Mutating a minibinder against a PilT domain protein

The starting design was a helical minibinder of 69 residues, modelled against a PilT domain protein from Nonlabens. Its structures and every binding outcome described here were predicted by computer, not measured.

Target sequence: MKLFIDANILIDILTERKPFYNSATAFVTFCLENNYEMVTNTLCISNTYYLGQQIIRNQNITKKKIESINSFCKVEDMTQNQLDTSFQSGFVDFEDALHNACAIENQCTHIITRDKKGFKKSYLKVLTPTLFLTQYDS

Starting design: MSRRRRRATLYHFIRALFASRFEDKVRNLVLVFELLGLDPDEERAREIVRRGPRVMRELFAEFRRKYVN

Computed backbone of the complex, before any changes:
């Protein structure tokens, strides 16, 4: 099982954002326990740093947390093929189209996000951390 | 190692890696030591956190190789 992790999940973890921090960390823990692959992309990393820094307000702490994402999540490339796929996707939000295209190119089965609306055109299973745990943790 | 103990250890390792406050990192790492059956040595945990996140990431990778994979 291979899961694409949207920036808002990474931001929840980095900023310890209530009430989402506990479910996001429980989700990551469950995936690691079961050897489910978690992937994101360099665009998500950039968004996570930028938005995370606005909340954390400490560049050194933010950078160290960004570096630690590789402890549980592989960061994949943005490619021309993903861009081409995105233009044909019918997505309203172009960034979400790029994340969906990256997830498809990397053979993900799920997109994990708190903004399910942004991915309503995706062919992949789109779940929040809590919904994923409800469905798979038993 | 039991499934429950392994899950708890992973959970506290992740929280130690991503906590903003030094004391929160230390607290979670002490729990990791206890769950691994190691001496829950707060001074050792403080030293690991002071040396920076790379040391903790290396410990996490070692734990995963030994107990998860």
């Amino acid at each position: 099982m291979k899961l694409f992790i949207d920036a808002n999940i990474l931001i929840d973890i980095l900023t310890e954002r209530k009430p989402f921090y506990n479910s996001a960390t429980a989700f990551v823990t469950f995936c690691l326990e079961n050897n489910y692959e978690m992937v994101t992309n360099t665009l998500c990393i950039s968004n996570t740093y930028y938005l995370g820094q606005q909340i954390i307000r400490n560049q050194n702490i933010t950078k160290k947390k960004i570096e630690s994402i590789n402890s549980f999540c592989k960061v994949e490339d943005m490619t021309q093929n993903q861009l081409d796929t995105s233009f044909q996707s019918g997505f309203v939000d172009f960034e979400d189209a790029l994340h969906n295209a990256c997830a498809i190119e990397n053979q993900c089965t799920h997109i994990i996000t708190r903004d399910k609306k942004g991915f309503k055109k995706s062919y992949l299973k789109v779940l929040t951390p809590t919904l994923f745990l409800t469905q798979y943790d038993s | 190692m039991s499934r429950r103990r392994r899950r708890a250890t992973l959970y506290h390792f992740i929280r130690a890696l991503f906590a903003s406050r030094f004391e929160d990192k230390v607290r979670n790492l002490v729990l990791v030591f206890e769950l691994l059956g190691l001496d829950p040595d707060e001074e050792r945990a403080r030293e690991i956190v002071r040396r920076g996140p790379r040391v903790m990431r290396e410990l996490f990778a070692e734990f995963r190789r030994k107990y998860v994979n």

The binder met the target mainly through helices 1 and 4. Along helix 1, Arg3 and Arg7 paired with target Glu33, while Leu10, Tyr11 and Ile14 covered the target helix running from Thr25 to Glu33. Binder Phe18 sat among target Ile13, Leu14, Lys65, Ser68, Ile69 and Phe72. From helix 4, Pro53, Arg57, Phe60 and Arg64 reached the target between Lys64 and Ser71. Each round mutated the best binder so far, called the parent sequence.

In round 1, if asparagine stood in place of Arg3, predicted binding stayed flat. The short, neutral side chain gave up the salt bridge to target Glu33, which therefore seemed dispensable, perhaps because binder Arg7 also paired with that glutamate. The parent sequence was kept.

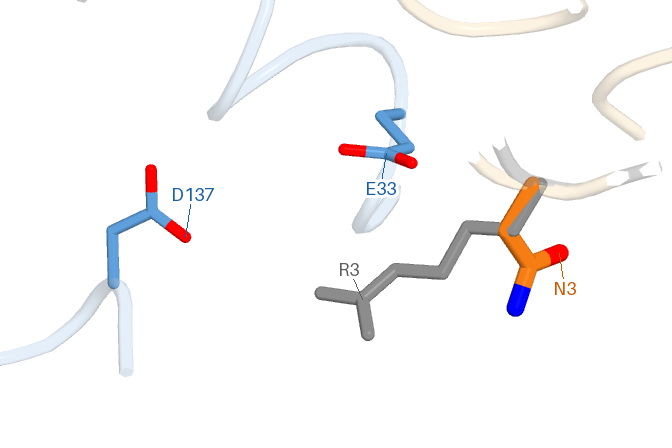
Asparagine in place of Arg3 near target Glu33 and Asp137, with the old side chain gray, the new one orange and target residues blue. Dashes in these pictures mark polar contacts in a single prediction; the discussion ignores those that don't recur across predictions.

In round 2, where glutamate was put in place of Phe18, predicted affinity fell sharply. The model could no longer place the binder with confidence. The ring had occupied a largely nonpolar pocket, where burying a charge would probably be costly. Phenylalanine stayed.

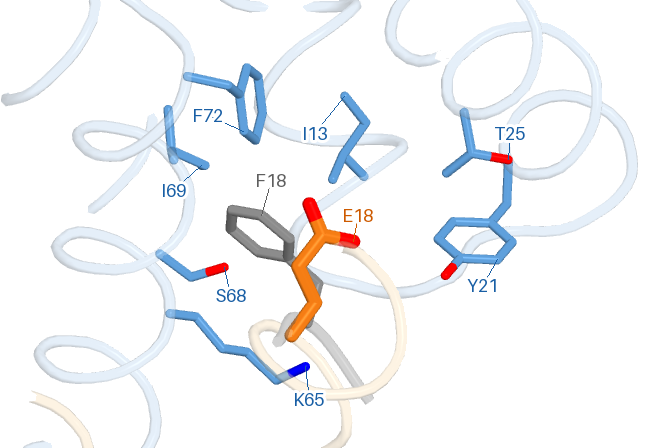
Glutamate in place of Phe18, with target Ile13, Lys65, Ser68, Ile69 and Phe72.

Round 3 tested phenylalanine in place of Leu10, and computed affinity diminished. The ring still lay against target Leu32 and Glu33, but binder Tyr11 lost target Thr25 and Ala26. Despite new contacts from binder Leu17 and Arg57, the extra bulk may have unsettled helix 1. The mutation was dropped.

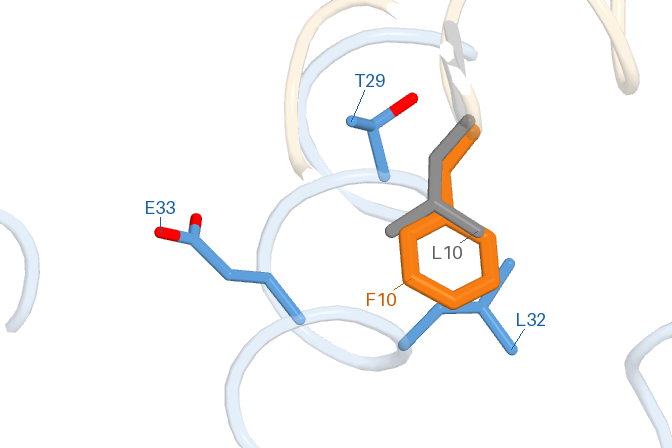
Phenylalanine in place of Leu10, beside target Thr29, Leu32 and Glu33.

In round 4, the variant with isoleucine in place of Leu10 was predicted to be a stronger binder. Isoleucine kept target Leu32 and Glu33 and added Thr29, while binder Asn69 gained a hydrogen bond to target Asn35. Branching nearer the backbone apparently suited this surface without adding volume. The variant became the parent sequence.

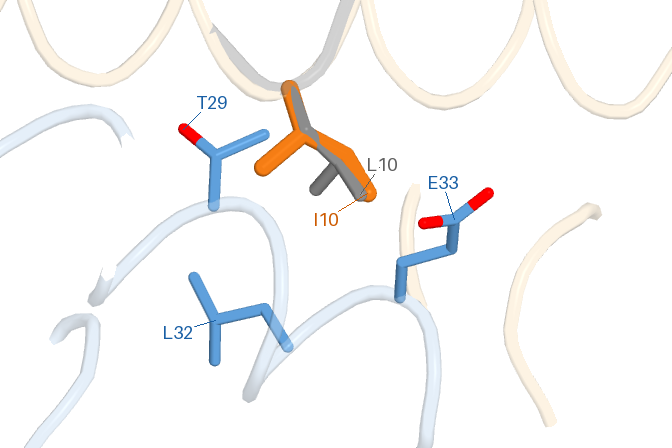
Isoleucine in place of Leu10, beside target Thr29, Leu32 and Glu33.

If methionine stood in place of Leu17, as in round 5, modelled binding held level. Leucine had only grazed target Ser68 and Ser71, whereas the more flexible methionine settled against Ser71. Gains along helix 4 may have been offset by losses elsewhere, including binder Ser20's backbone hydrogen bond to target Glu16. Leucine stayed.

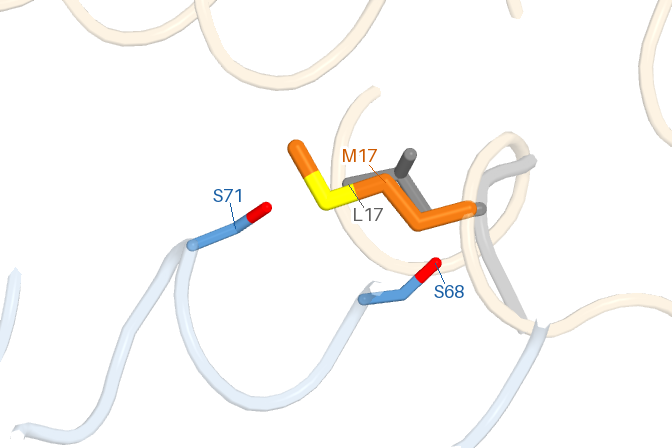
Methionine in place of Leu17, near target Ser68 and Ser71.

Where round 6 put threonine in place of Asp24, lysine in place of Arg51 and glutamate in place of Arg65, predicted affinity slipped. Removing Asp24 relieved a like-charge approach to target Glu16, but none of the new residues held a target contact, and binder Tyr11 lost target Thr25. The contacts did not clearly explain the decline, and the set was discarded.

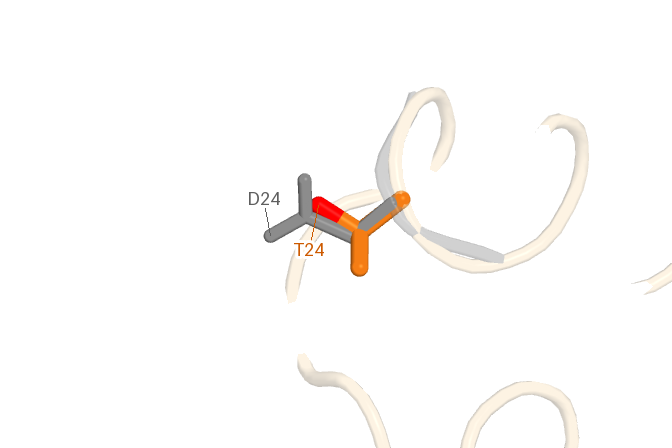
Threonine in place of Asp24, with no target residue close enough to draw.

Round 7 tried tyrosine in place of Phe18, and computed affinity was greatly diminished. No reliable binding pose emerged, although the mutation added only a hydroxyl. The pocket around target Ile13, Leu14 and Phe72 probably offered that group neither room nor a hydrogen-bonding partner. The parent sequence stood.

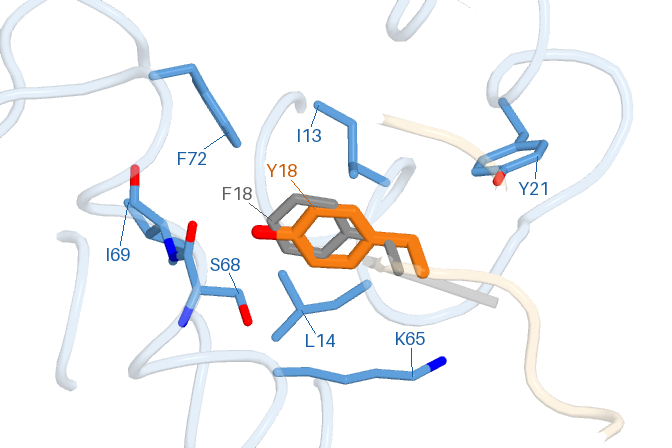
Tyrosine in place of Phe18, with target Ile13, Leu14, Tyr21, Ile69 and Phe72.

The round 8 variant, with serine in place of Arg7, isoleucine in place of Phe60 and alanine in place of Val68, was predicted to be a far weaker binder. Serine hydrogen-bonded to target Glu33 but could not replace the salt bridges to Glu33 and Asp137. Isoleucine lost the ring's contact with target Leu32 and Ser71, and alanine no longer reached Glu33. Any of these losses could have contributed, and no mutation was kept.

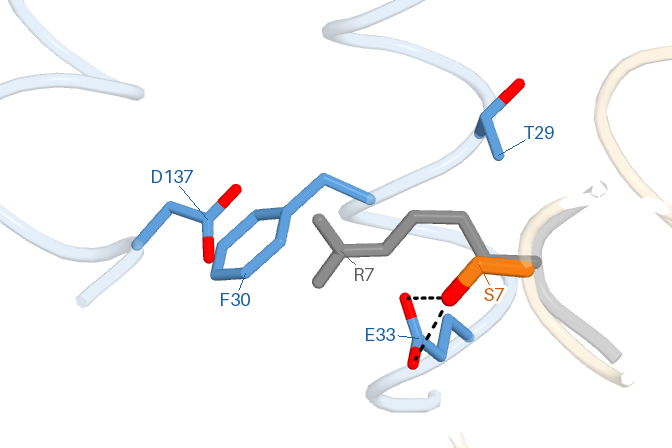
Serine in place of Arg7, near target Thr29, Phe30, Glu33 and Asp137.

In round 9, if tyrosine stood in place of Phe60, predicted binding went down. The new ring only brushed target Leu32 and Ser71, and fresh contacts from binder Arg64 to target Leu32 and Asn35 did not compensate. Together with the isoleucine variant, this suggested that the site needed the reach of a ring without a polar tip. Phe60 was retained.

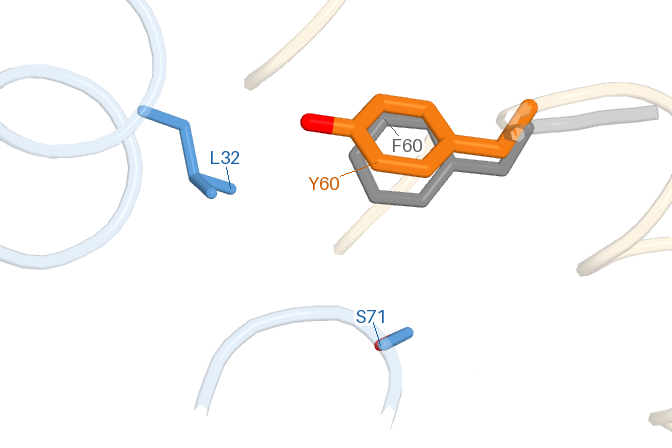
Tyrosine in place of Phe60, with target Leu32 and Ser71.

Where round 10 put glutamine in place of Arg7, asparagine in place of Tyr11 and tryptophan in place of Phe18, modelled affinity dropped steeply. The binder's position became uncertain. Tryptophan may have overfilled the pocket, but the charge facing target Glu33 and the ring beside target Thr25 were removed too, so the cause could not be isolated. The set was rejected.

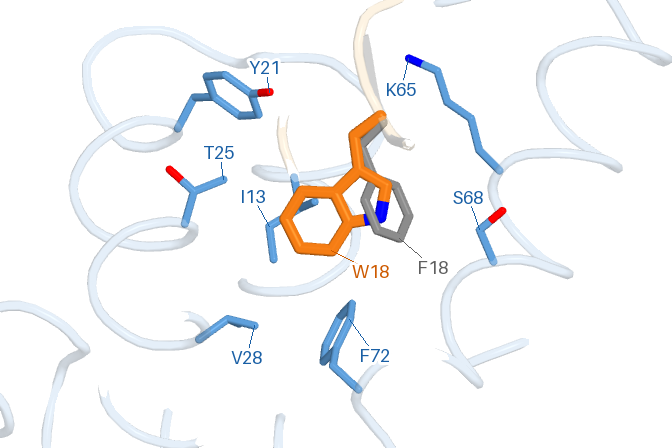
Tryptophan in place of Phe18, laid onto the earlier design's pose, with target Ile13, Tyr21, Val28 and Phe72.

Round 11 combined leucine in place of Ala16, glycine in place of Pro53 and arginine in place of Ala61, and computed affinity improved. None of the new residues steadily touched the target. Proline's contact with target Lys64 disappeared, as did binder Asn69's hydrogen bond to target Asn35. The contacts thus left the gain unexplained, though the binder's own helices may have settled differently. All three mutations entered the parent sequence.

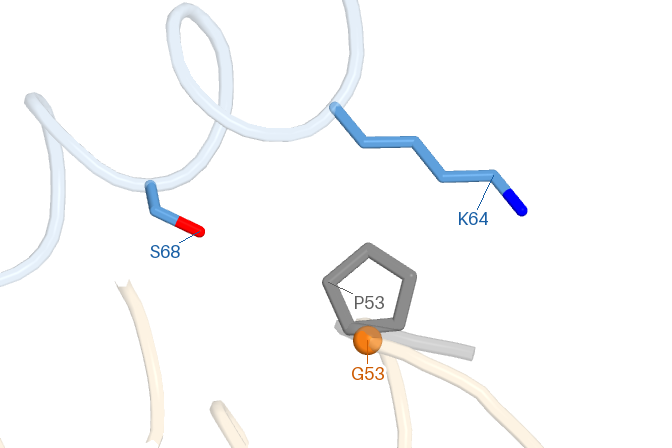
Glycine in place of Pro53, near target Lys64 and Ser68.

In round 12, the variant with aspartate in place of Arg21 was predicted to bind about equally well. Neither side chain at this loop position engaged the target, which probably explained why reversing the charge mattered little. The mutation was not adopted.

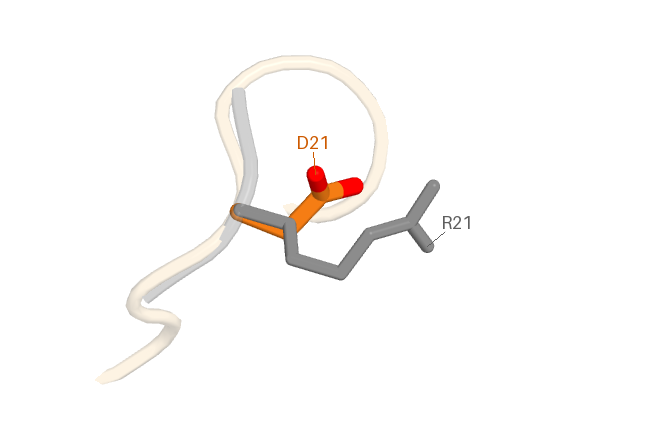
Aspartate in place of Arg21, with no target residue within drawing range.

If glutamate stood in place of both Asp24 and Asp39, and glutamine in place of Asn69, as in round 13, expected binding stayed flat. Each mutation lengthened a side chain while preserving its chemistry. The like-charge approach to target Glu16 vanished, but binder Tyr11 and Arg15 lost contacts around target Thr25, and glutamine, like asparagine, merely skimmed target Asn35. The parent sequence was unchanged.

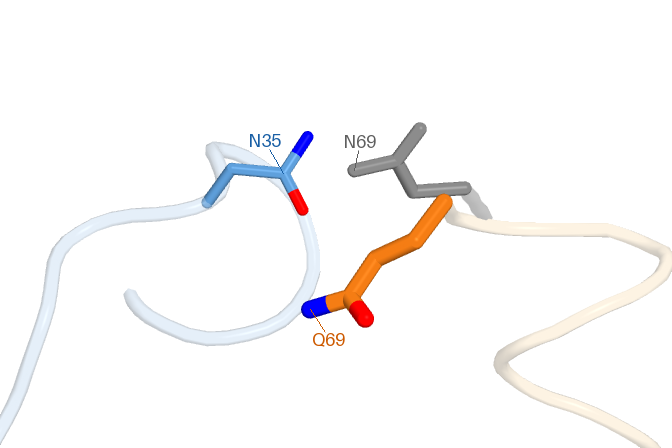
Glutamine in place of Asn69, near target Asn35.

Where round 14 put isoleucine in place of Thr9, predicted affinity was preserved. Although next to Ile10 in helix 1, this position made no lasting target contact with either residue, so the added nonpolar surface apparently had nothing to cover. Threonine stayed.

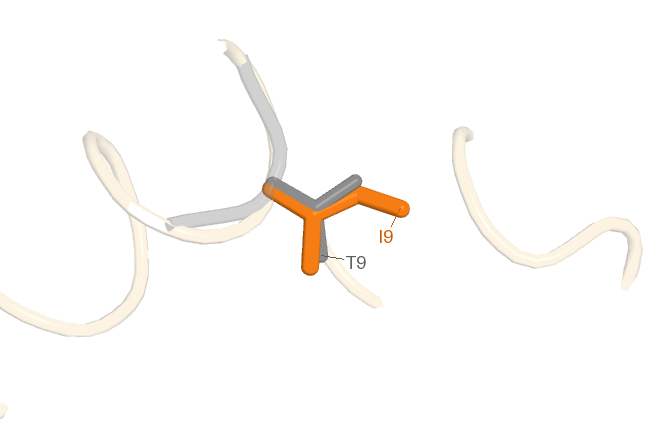
Isoleucine in place of Thr9, with no target residue near enough to show.

Round 15 tested lysine in place of Arg51 alone, and computed affinity was retained. This helix 3 position kept its charge and remained off the interface. The decline in round 6 therefore more likely involved the other mutations, although the parent sequence had since changed. Arginine was kept.

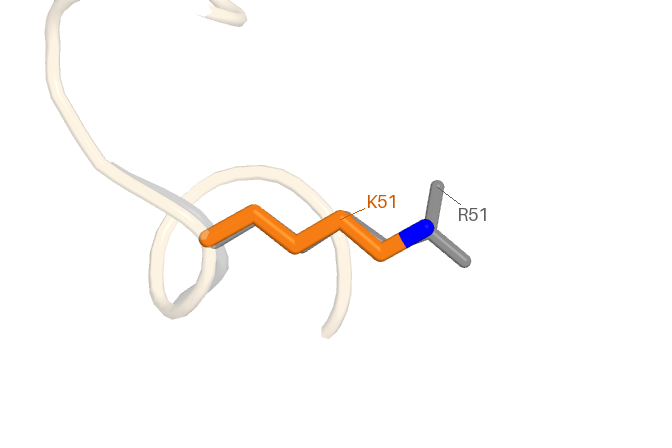
Lysine in place of Arg51, with no target residue close enough to draw.

In round 16, the variant with asparagine in place of Ile10 was predicted to be a much weaker binder. Asparagine scarcely reached target Thr29, Leu32 and Glu33, and binder Tyr11 lost target Thr25 and Ala26. A small polar amide seemed a poor substitute for close nonpolar packing, and isoleucine stayed.

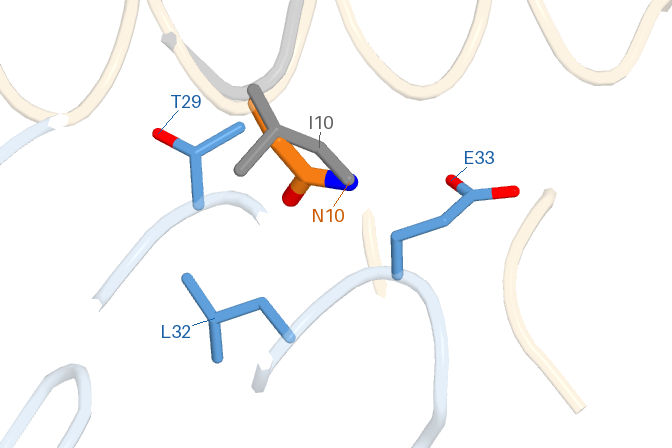
Asparagine in place of Ile10, beside target Thr29, Leu32 and Glu33.

The best design was the parent sequence from round 11, carrying Ile10, Leu16, Gly53 and Arg61. It had a confidently modelled interface and was predicted to bind better than the starting design.

Final design: MSRRRRRATIYHFIRLLFASRFEDKVRNLVLVFELLGLDPDEERAREIVRRGGRVMRELFREFRRKYVN

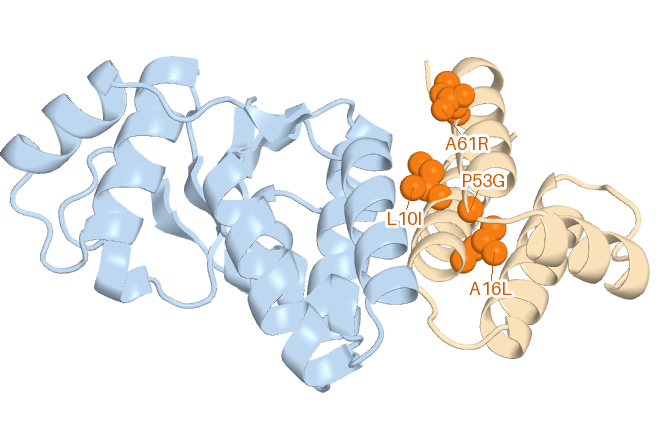
The whole final complex, with the target pale blue, the binder pale orange and side chains that differ from the start as orange spheres.

For this target, the predictions favored closely fitted nonpolar side chains. They favored phenylalanine at binder position 18, in the pocket lined by target Ile13, Leu14, Ile69 and Phe72, and again at position 60, against target Leu32 and Ser71. At binder position 10, isoleucine suited target Thr29 and Leu32 better than leucine did. Binder Arg7, paired with target Glu33 and Asp137, and Tyr11, beside target Thr25, looked worth keeping, though neither was mutated alone. The changes to avoid were a charge at position 18, a hydroxyl on either phenylalanine, and a bulky ring or polar amide at position 10.